Scientist: The surface our nanobody covers on this bacterial HMA domain-containing protein spans a helix face, a neighboring strand and adjoining loops.

The target is: MKNYETVLKVTGMTCAHCAAHVTEELSALAGTEKVTVDLRPEGTSSVSVISSRQPGDQELREAVAEAGSYTVTDIIR

The starting nanobody is: QVQLQESGGGLVQPGGSLRLSCAASGFTISNYLLGWFRQAPGKEREFVAASFEAMGETNYADSVKGRFTISTDNAKNTVYLQMNSLNSGDTAVYYCAALAVTVGGGDPSDLDNYWGQGTQVTVSS

The predicted pose of the binder on its target:
């Protein structure tokens, strides 16, 4: 089983609601197996997506945008 | 066996109350961001409430604020959702979740996300 890791650097996630929304939206993407969040309310949070397929940049940014007004500052593969 | 199991759903009249329970087995809820989500037929799943002990926070969707209360009993390893003043817009399957979120440089890589199977809440006129 292939296993891809993509890390999103996200600013603007300042609360539990923020982290919960982002986790839910990314978990709903096709192929997602695990989403984890290192929440840094005062700075840049790291969101790790483990998946069976490599998600595209646009679908990642759109999923985060569905969760709220957060900024994806980097996508690391 | 690791799982979350919801209970307490059912049929209720408008203006009524229900208390949902979500019992965890195989892991300790205090290490997780705890949440309730709901999905009405034909709609996307939406956020309802969250409790995050590490930040001392609770949050609610605007549509339920003042009517719903999330709480936890760590001794029973259970999270609750008290739902008051129910209306037809609250009809949905309610899911509890334990989400792999840490704060302040924690390492969430050893945590997993857990989702319950859902419990139906129906508010009838």
């Amino acid at each position: 089983m292939k296993n891809y890791e993509t890390v999103l650097k996200v600013t603007g996630m300042t609360c539990a609601h923020c982290a919960a929304h982002v986790t839910e939206e990314l978990s709903a993407l096709a192929g997602t197996e695990k989403v984890t969040v290192d929440l840094r309310p005062e700075g840049t949070s790291s969101v790790s997506v483990i998946s069976s397929r490599q998600p595209g940049d646009q679908e990642l940014r759109e999923a985060v945008a569905e969760a709220g007004s957060y900024t994806v500052t980097d996508i690391i593969r | 066996q690791v799982q979350l199991q919801e209970s307490g759903g059912g049929l209720v009249q408008p203006g009524g109350s229900l208390r949902l329970s979500c019992a965890a087995s195989g892991f300790t809820i205090s290490n997780y961001l705890l949440g309730w989500f709901r999905q009405a037929p034909g709609k996307e799943r939406e956020f309802v409430a969250a409790s995050f002990e590490a930040m001392g926070e609770t949050n609610y969707a605007d549509s339920v604020k003042g009517r719903f209360t999330i709480s936890t009993d760590n001794a029973k390893n259970t999270v609750y959702l008290q739902m008051n003043s129910l209306n037809s817009g609250d009809t949905a399957v309610y899911y509890c979740a334990a989400l792999a979120v840490t704060v302040g440089g924690g390492d969430p890589s050893d945590l997993d996300n857990y989702w319950g199977q859902g419990t139906q809440v129906t508010v009838s006129s």

How do they meet?

Colleague: Numbering each chain sequentially, the binder's framework, CDR1 and CDR2 cover the target helix around Ala16 to Glu24, while CDR3 follows the target strand from Lys34 to Leu39. All structures and outcomes here are computed predictions, untested by experiment.

Scientist: What happens with Glu57→Arg and Val101→Ile in the binder?

Colleague: Predicted binding is much weaker. Glu57 originally touches target Cys15 and hydrogen-bonds to Ala16's backbone, while Val101 rests against target Ala19 and Val37. Charge reversal or extra bulk could interfere, but the variant has no reliable placement. The start remains the parent sequence, our best so far.

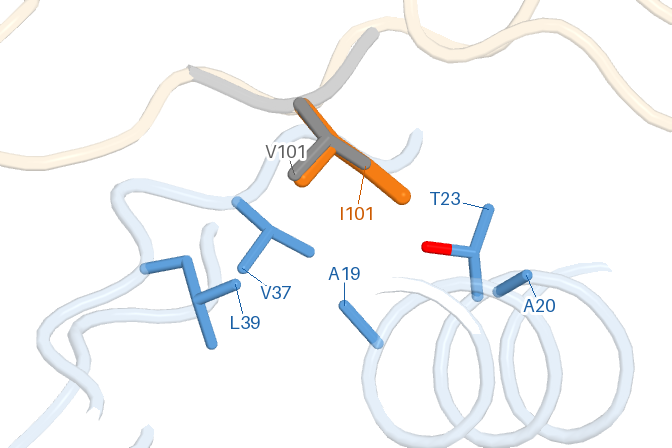
Val101→Ile near target Ala19 and Val37, with the old side chain gray, the new orange and target residues blue. These views use one predicted model apiece and draw its polar contacts as dashes; a bond that most other predictions lack is treated as absent in the text.

Scientist: And Leu99→Phe, Val101→Lys, Gly106→Ser and Leu111→Phe, all in CDR3?

Colleague: They are predicted to impair binding severely, leaving the arrangement uncertain. Leu99 normally lies against target Ala20 and Thr23. A ring might crowd that helix, and lysine might bury a charge in Val101's nonpolar site.

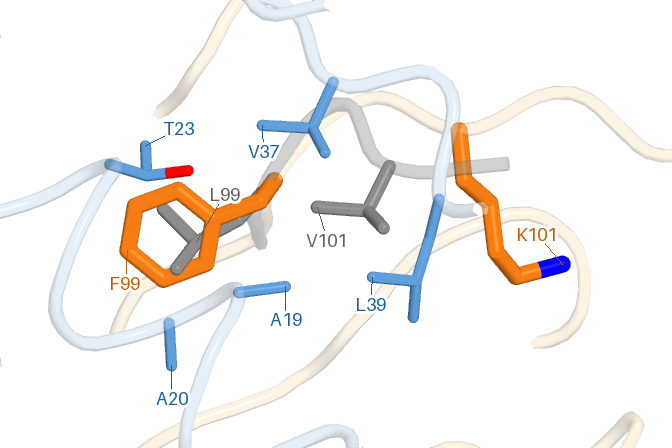
Val101→Lys and Leu99→Phe, overlaid on the parent pose, near target Ala19, Ala20 and Val37.

Scientist: What about Leu99→Ala with Pro108→Leu?

Colleague: This step is computed to be highly unfavorable. No dependable complex emerges, but alanine may be too short to replace Leu99 against the helix. Pro108's contacts with target Thr36, Val37 and Asp38 could also be disturbed.

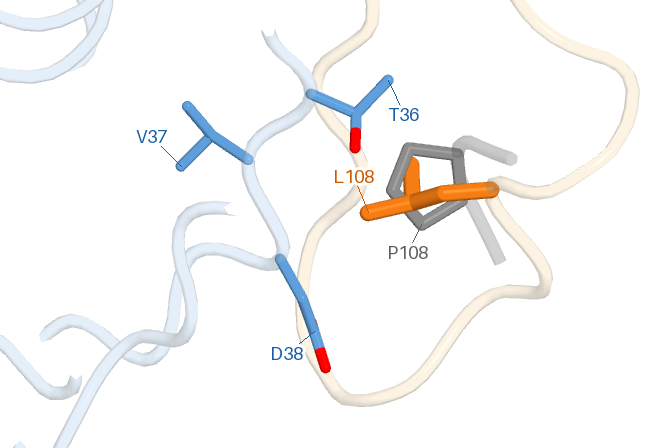
Pro108→Leu beside target Thr36, Val37 and Asp38.

Scientist: How do Phe52→Gly and Val101→Ala fare?

Colleague: Predicted binding is far weaker, with no clear docking position. Phe52 in CDR2 ordinarily covers target Ala16, and both substitutions probably strip away nonpolar packing.

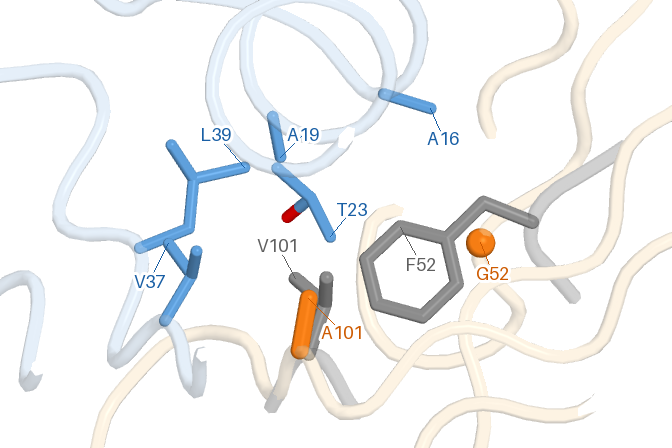
Val101→Ala and Phe52→Gly near target Ala16, Ala19 and Val37.

Scientist: Suppose CDR2 takes Phe52→Met and Glu57→Ile?

Colleague: The pair is predicted to impair binding. Neither new residue keeps steady contact with the target around Cys15 and Ala16, and binder Met55 leaves target Leu39. That suggests CDR2 needs a particular fit beyond hydrophobicity.

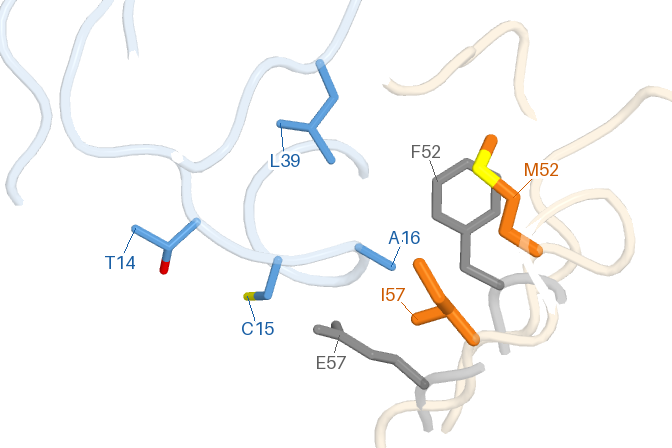
Glu57→Ile and Phe52→Met near target Cys15, Ala16 and Leu39.

Scientist: What follows from Leu33→Glu, Leu99→His, Thr102→Met and Ser109→Ala?

Colleague: Much weaker predicted binding, without a trustworthy structure. Leu33 in CDR1 sits on target Ala16 and Ala20, whose methyl groups offer a charge no partner, so polar replacements for both leucines may be costly. Thr102 and Ser109 bond to the target strand through their backbones, making their part harder to judge.

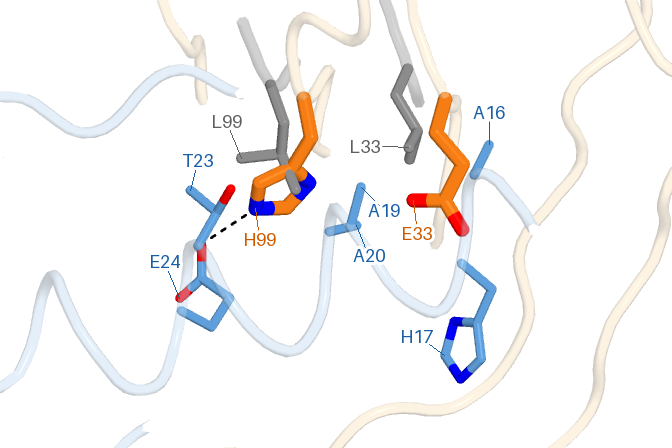
Leu33→Glu and Leu99→His near target Ala16, Ala20 and Thr23.

Scientist: And Asn59→Tyr, Leu99→Phe, Thr102→Ala and Asn113→Tyr?

Colleague: Together they are computed to be strongly unfavorable. In the parent sequence, Asn59 and Asn113 hydrogen-bond to the target backbone at His17 and Val35, respectively. Bulky rings might disrupt those bonds, though the new contacts are unresolved.

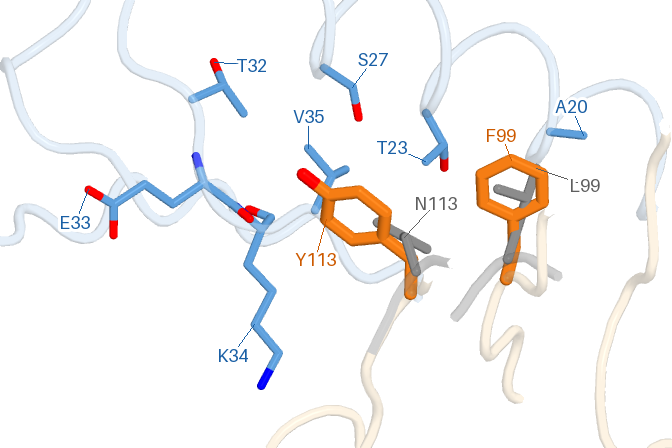
Asn113→Tyr and Leu99→Phe near target Ala20, Thr23 and Val35.

Scientist: What do Gly104→Asn and Pro108→Ile do?

Colleague: They are predicted to improve binding, and both enter the parent sequence. Asn104 keeps glycine's backbone bond to target Leu39 and adds one to Asp38. Ile108 retains target Thr36 and Val37, where its branched side chain may fit well, but releases Asp38. Binder Met55 gains target Pro41, although target Lys34 loses its hydrogen bond to binder Ser109 and salt bridge to binder Asp112. Neither substitution can be credited alone.

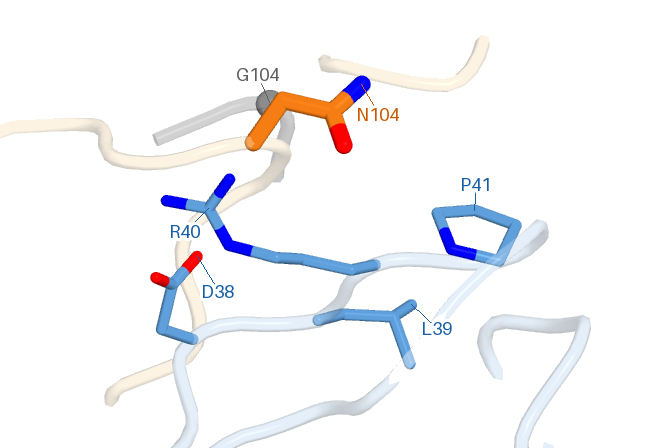
Gly104→Asn beside target Asp38, Leu39, Arg40 and Pro41.

Scientist: From there, what about Leu34→Met, Glu57→Thr, Asn59→Asp and Val103→Phe?

Colleague: Predicted binding is stronger, so all four carry forward. Val103 only grazes the target, whereas Phe103 settles against its Pro41, a plausible gain because aromatic rings pack well on proline. Asp59 preserves the contacts with target His17, and binder Thr102 gains a hydrogen bond to target Asp38. Thr57 merely brushes target Ala16, Met34 makes no lasting target contact, and binder Leu33 and Phe37 lose target Ala20. The individual contributions remain unknown.

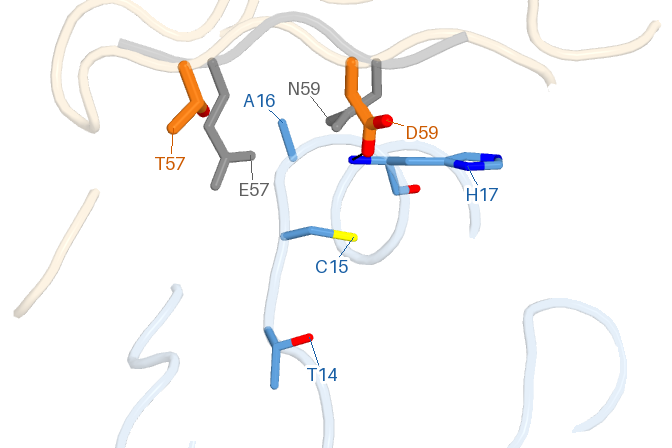
Asn59→Asp and Glu57→Thr near target Cys15, Ala16 and His17.

Scientist: How about Leu33→Lys, Leu99→Tyr, Leu111→Ala and Asp112→Trp?

Colleague: This step is predicted to impair binding greatly, and its geometry is uncertain. Leu33 and Leu99 cover target Ala16 and Ala20, which may suit neither charge nor a large ring. The other substitutions could unsettle CDR3's contacts with target Lys34.

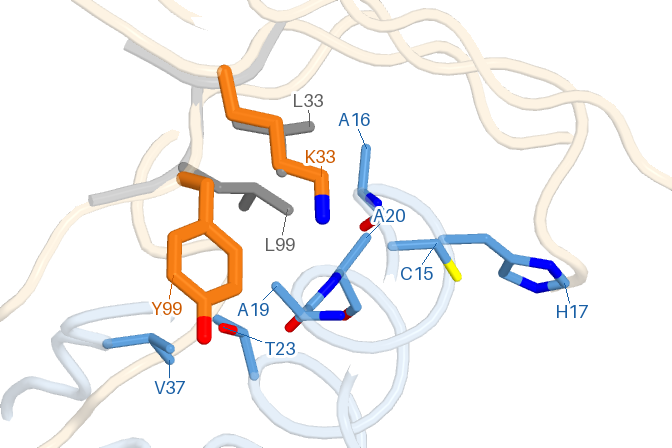
Leu99→Tyr and Leu33→Lys, overlaid on the parent pose, near target Ala16 and Ala20.

Scientist: And Met55→Val, Val101→Met, Thr102→Arg and Asp112→Lys?

Colleague: They are computed to be very unfavorable, with no credible placement. Longer side chains at 101 and 102 could crowd the target around Val37, valine may fall short of target Pro41, and Lys112 might repel target Lys34.

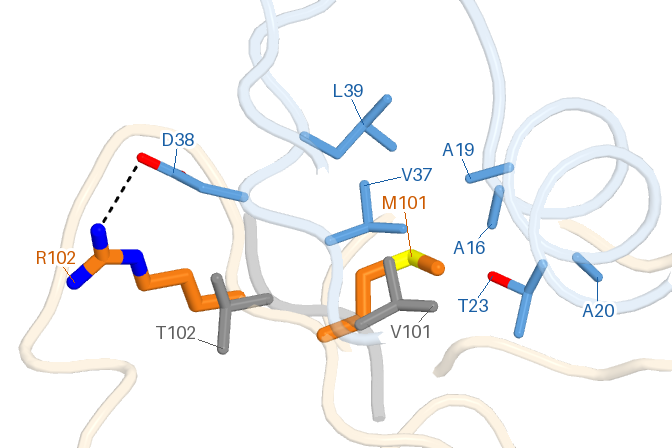
Val101→Met and Thr102→Arg near target Ala19, Val37 and Asp38.

Scientist: What comes of Phe52→Leu with Thr102→His?

Colleague: Predicted binding is far weaker. Leu52 only skims target Ala16 and Leu39, which phenylalanine covers. His102 keeps the backbone bonds to target Val37 and Leu39 but lacks threonine's bond to Asp38. Added packing elsewhere, including binder Leu33 on target Ala20, apparently cannot compensate.

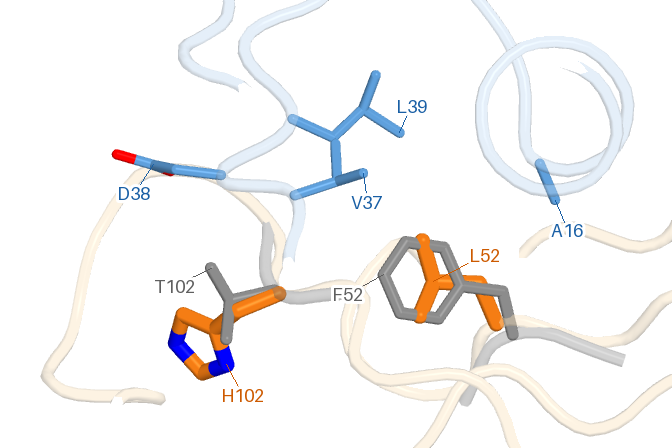
Thr102→His and Phe52→Leu near target Ala16, Asp38 and Leu39.

Scientist: What about Asn31→Asp and Ala54→Arg?

Colleague: Predicted binding is essentially unchanged, and the parent sequence stays. These CDR1 and CDR2 positions have no persistent target contact before or after, which may explain it, although binder Phe47 picks up target His21.

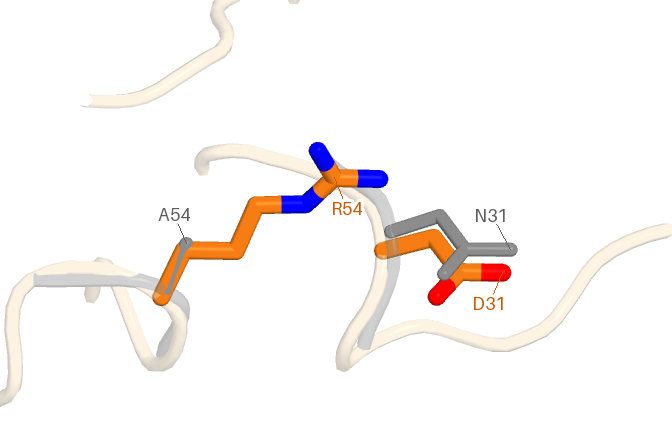
Asn31→Asp and Ala54→Arg, with no target residue close enough to draw.

Scientist: Back in CDR3, how do Val101→Gly and Asn104→Arg fare?

Colleague: They are predicted to impair binding sharply, and where the variant sits is unclear. Glycine has no side chain to fill valine's place against target Ala19 and Val37, and it may loosen the loop. Asn104 holds target Leu39 through its backbone, so arginine's effect is harder to infer.

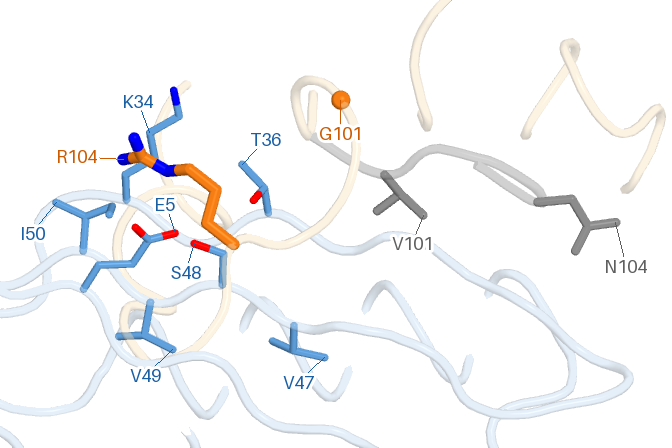
Val101→Gly and Asn104→Arg, overlaid on the parent pose, with target Lys34, Thr36 and Val47 to Ile50 drawn.

Scientist: And Asn31→Asp with Asp110→Gly?

Colleague: That pair is computed to be favorable and joins the parent sequence. Neither position steadily touches the target in either form, and binder Thr102 loses its bond to target Asp38, so the contacts do not explain the gain. Glycine might ease CDR3's shape, but that is conjecture.

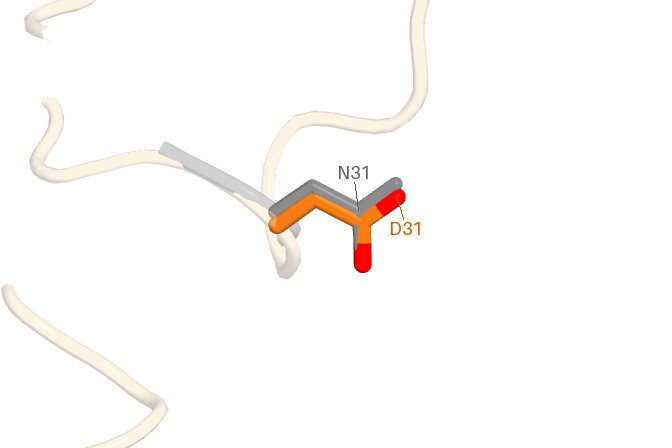
Asn31→Asp, with no target residue near enough to appear.

Scientist: What happens with Thr102→Leu and Gly106→Asp?

Colleague: Predicted binding is much weaker, so neither is kept. Leu102 preserves the backbone bonds to target Val37 and Leu39. Gly106 lightly touches target Asp38, whereas Asp106 brushes Arg40, and binder Gly105 gains a backbone bond to that arginine. Binder Met55 loses target Pro41. A bulkier residue at 102, or repulsion between the two aspartates, may shift the loop.

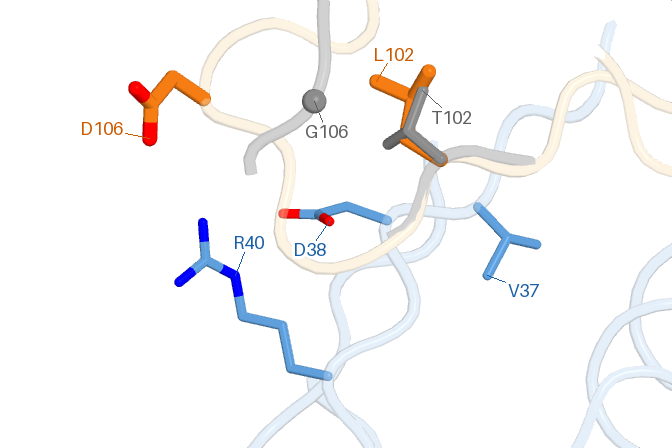
Thr102→Leu and Gly106→Asp near target Val37, Asp38 and Arg40.

Scientist: Which design is best overall?

Colleague: The one carrying Asn31→Asp, Leu34→Met, Glu57→Thr, Asn59→Asp, Val103→Phe, Gly104→Asn, Pro108→Ile and Asp110→Gly. Its predicted binding is far stronger than the starting nanobody's, and its interface is modelled with confidence.

Its sequence is: QVQLQESGGGLVQPGGSLRLSCAASGFTISDYLMGWFRQAPGKEREFVAASFEAMGTTDYADSVKGRFTISTDNAKNTVYLQMNSLNSGDTAVYYCAALAVTFNGGDISGLDNYWGQGTQVTVSS

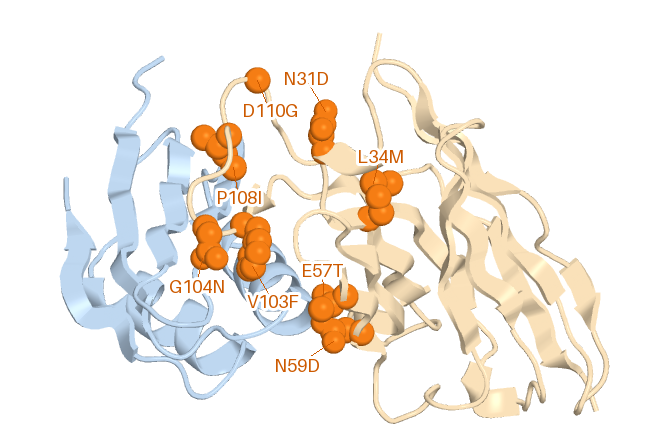
The whole final complex, with the target pale blue, the binder pale orange and side chains that differ from the start as orange spheres.

Scientist: So what does this target want from a binder?

Colleague: The predictions favor closely fitted nonpolar side chains over its alanine-rich helix: binder Leu33 and Phe52 on target Ala16, Leu99 on target Ala20, and Val101 between target Ala19 and Val37. Polar partners flank that patch, with binder Arg45 forming a salt bridge to target Glu24 and a short aspartate or asparagine at 59 bonding to target His17.

Along the strand, they favor a CDR3 whose backbone at 100, 102 and 104 pairs with target Val37 and Leu39, with compact threonine at 102. Binder Ile108 covers target Thr36, Asn113 bonds to target Val35, and Met55 and aromatic Phe103 meet target Pro41.

They argue against charge at binder position 33, smaller residues at 52, and replacing Leu99, Val101 or Thr102 with either larger or smaller side chains. Every step that alters one of those positions is computed to be unfavorable, though each includes other substitutions, so the cost of any single change remains an inference.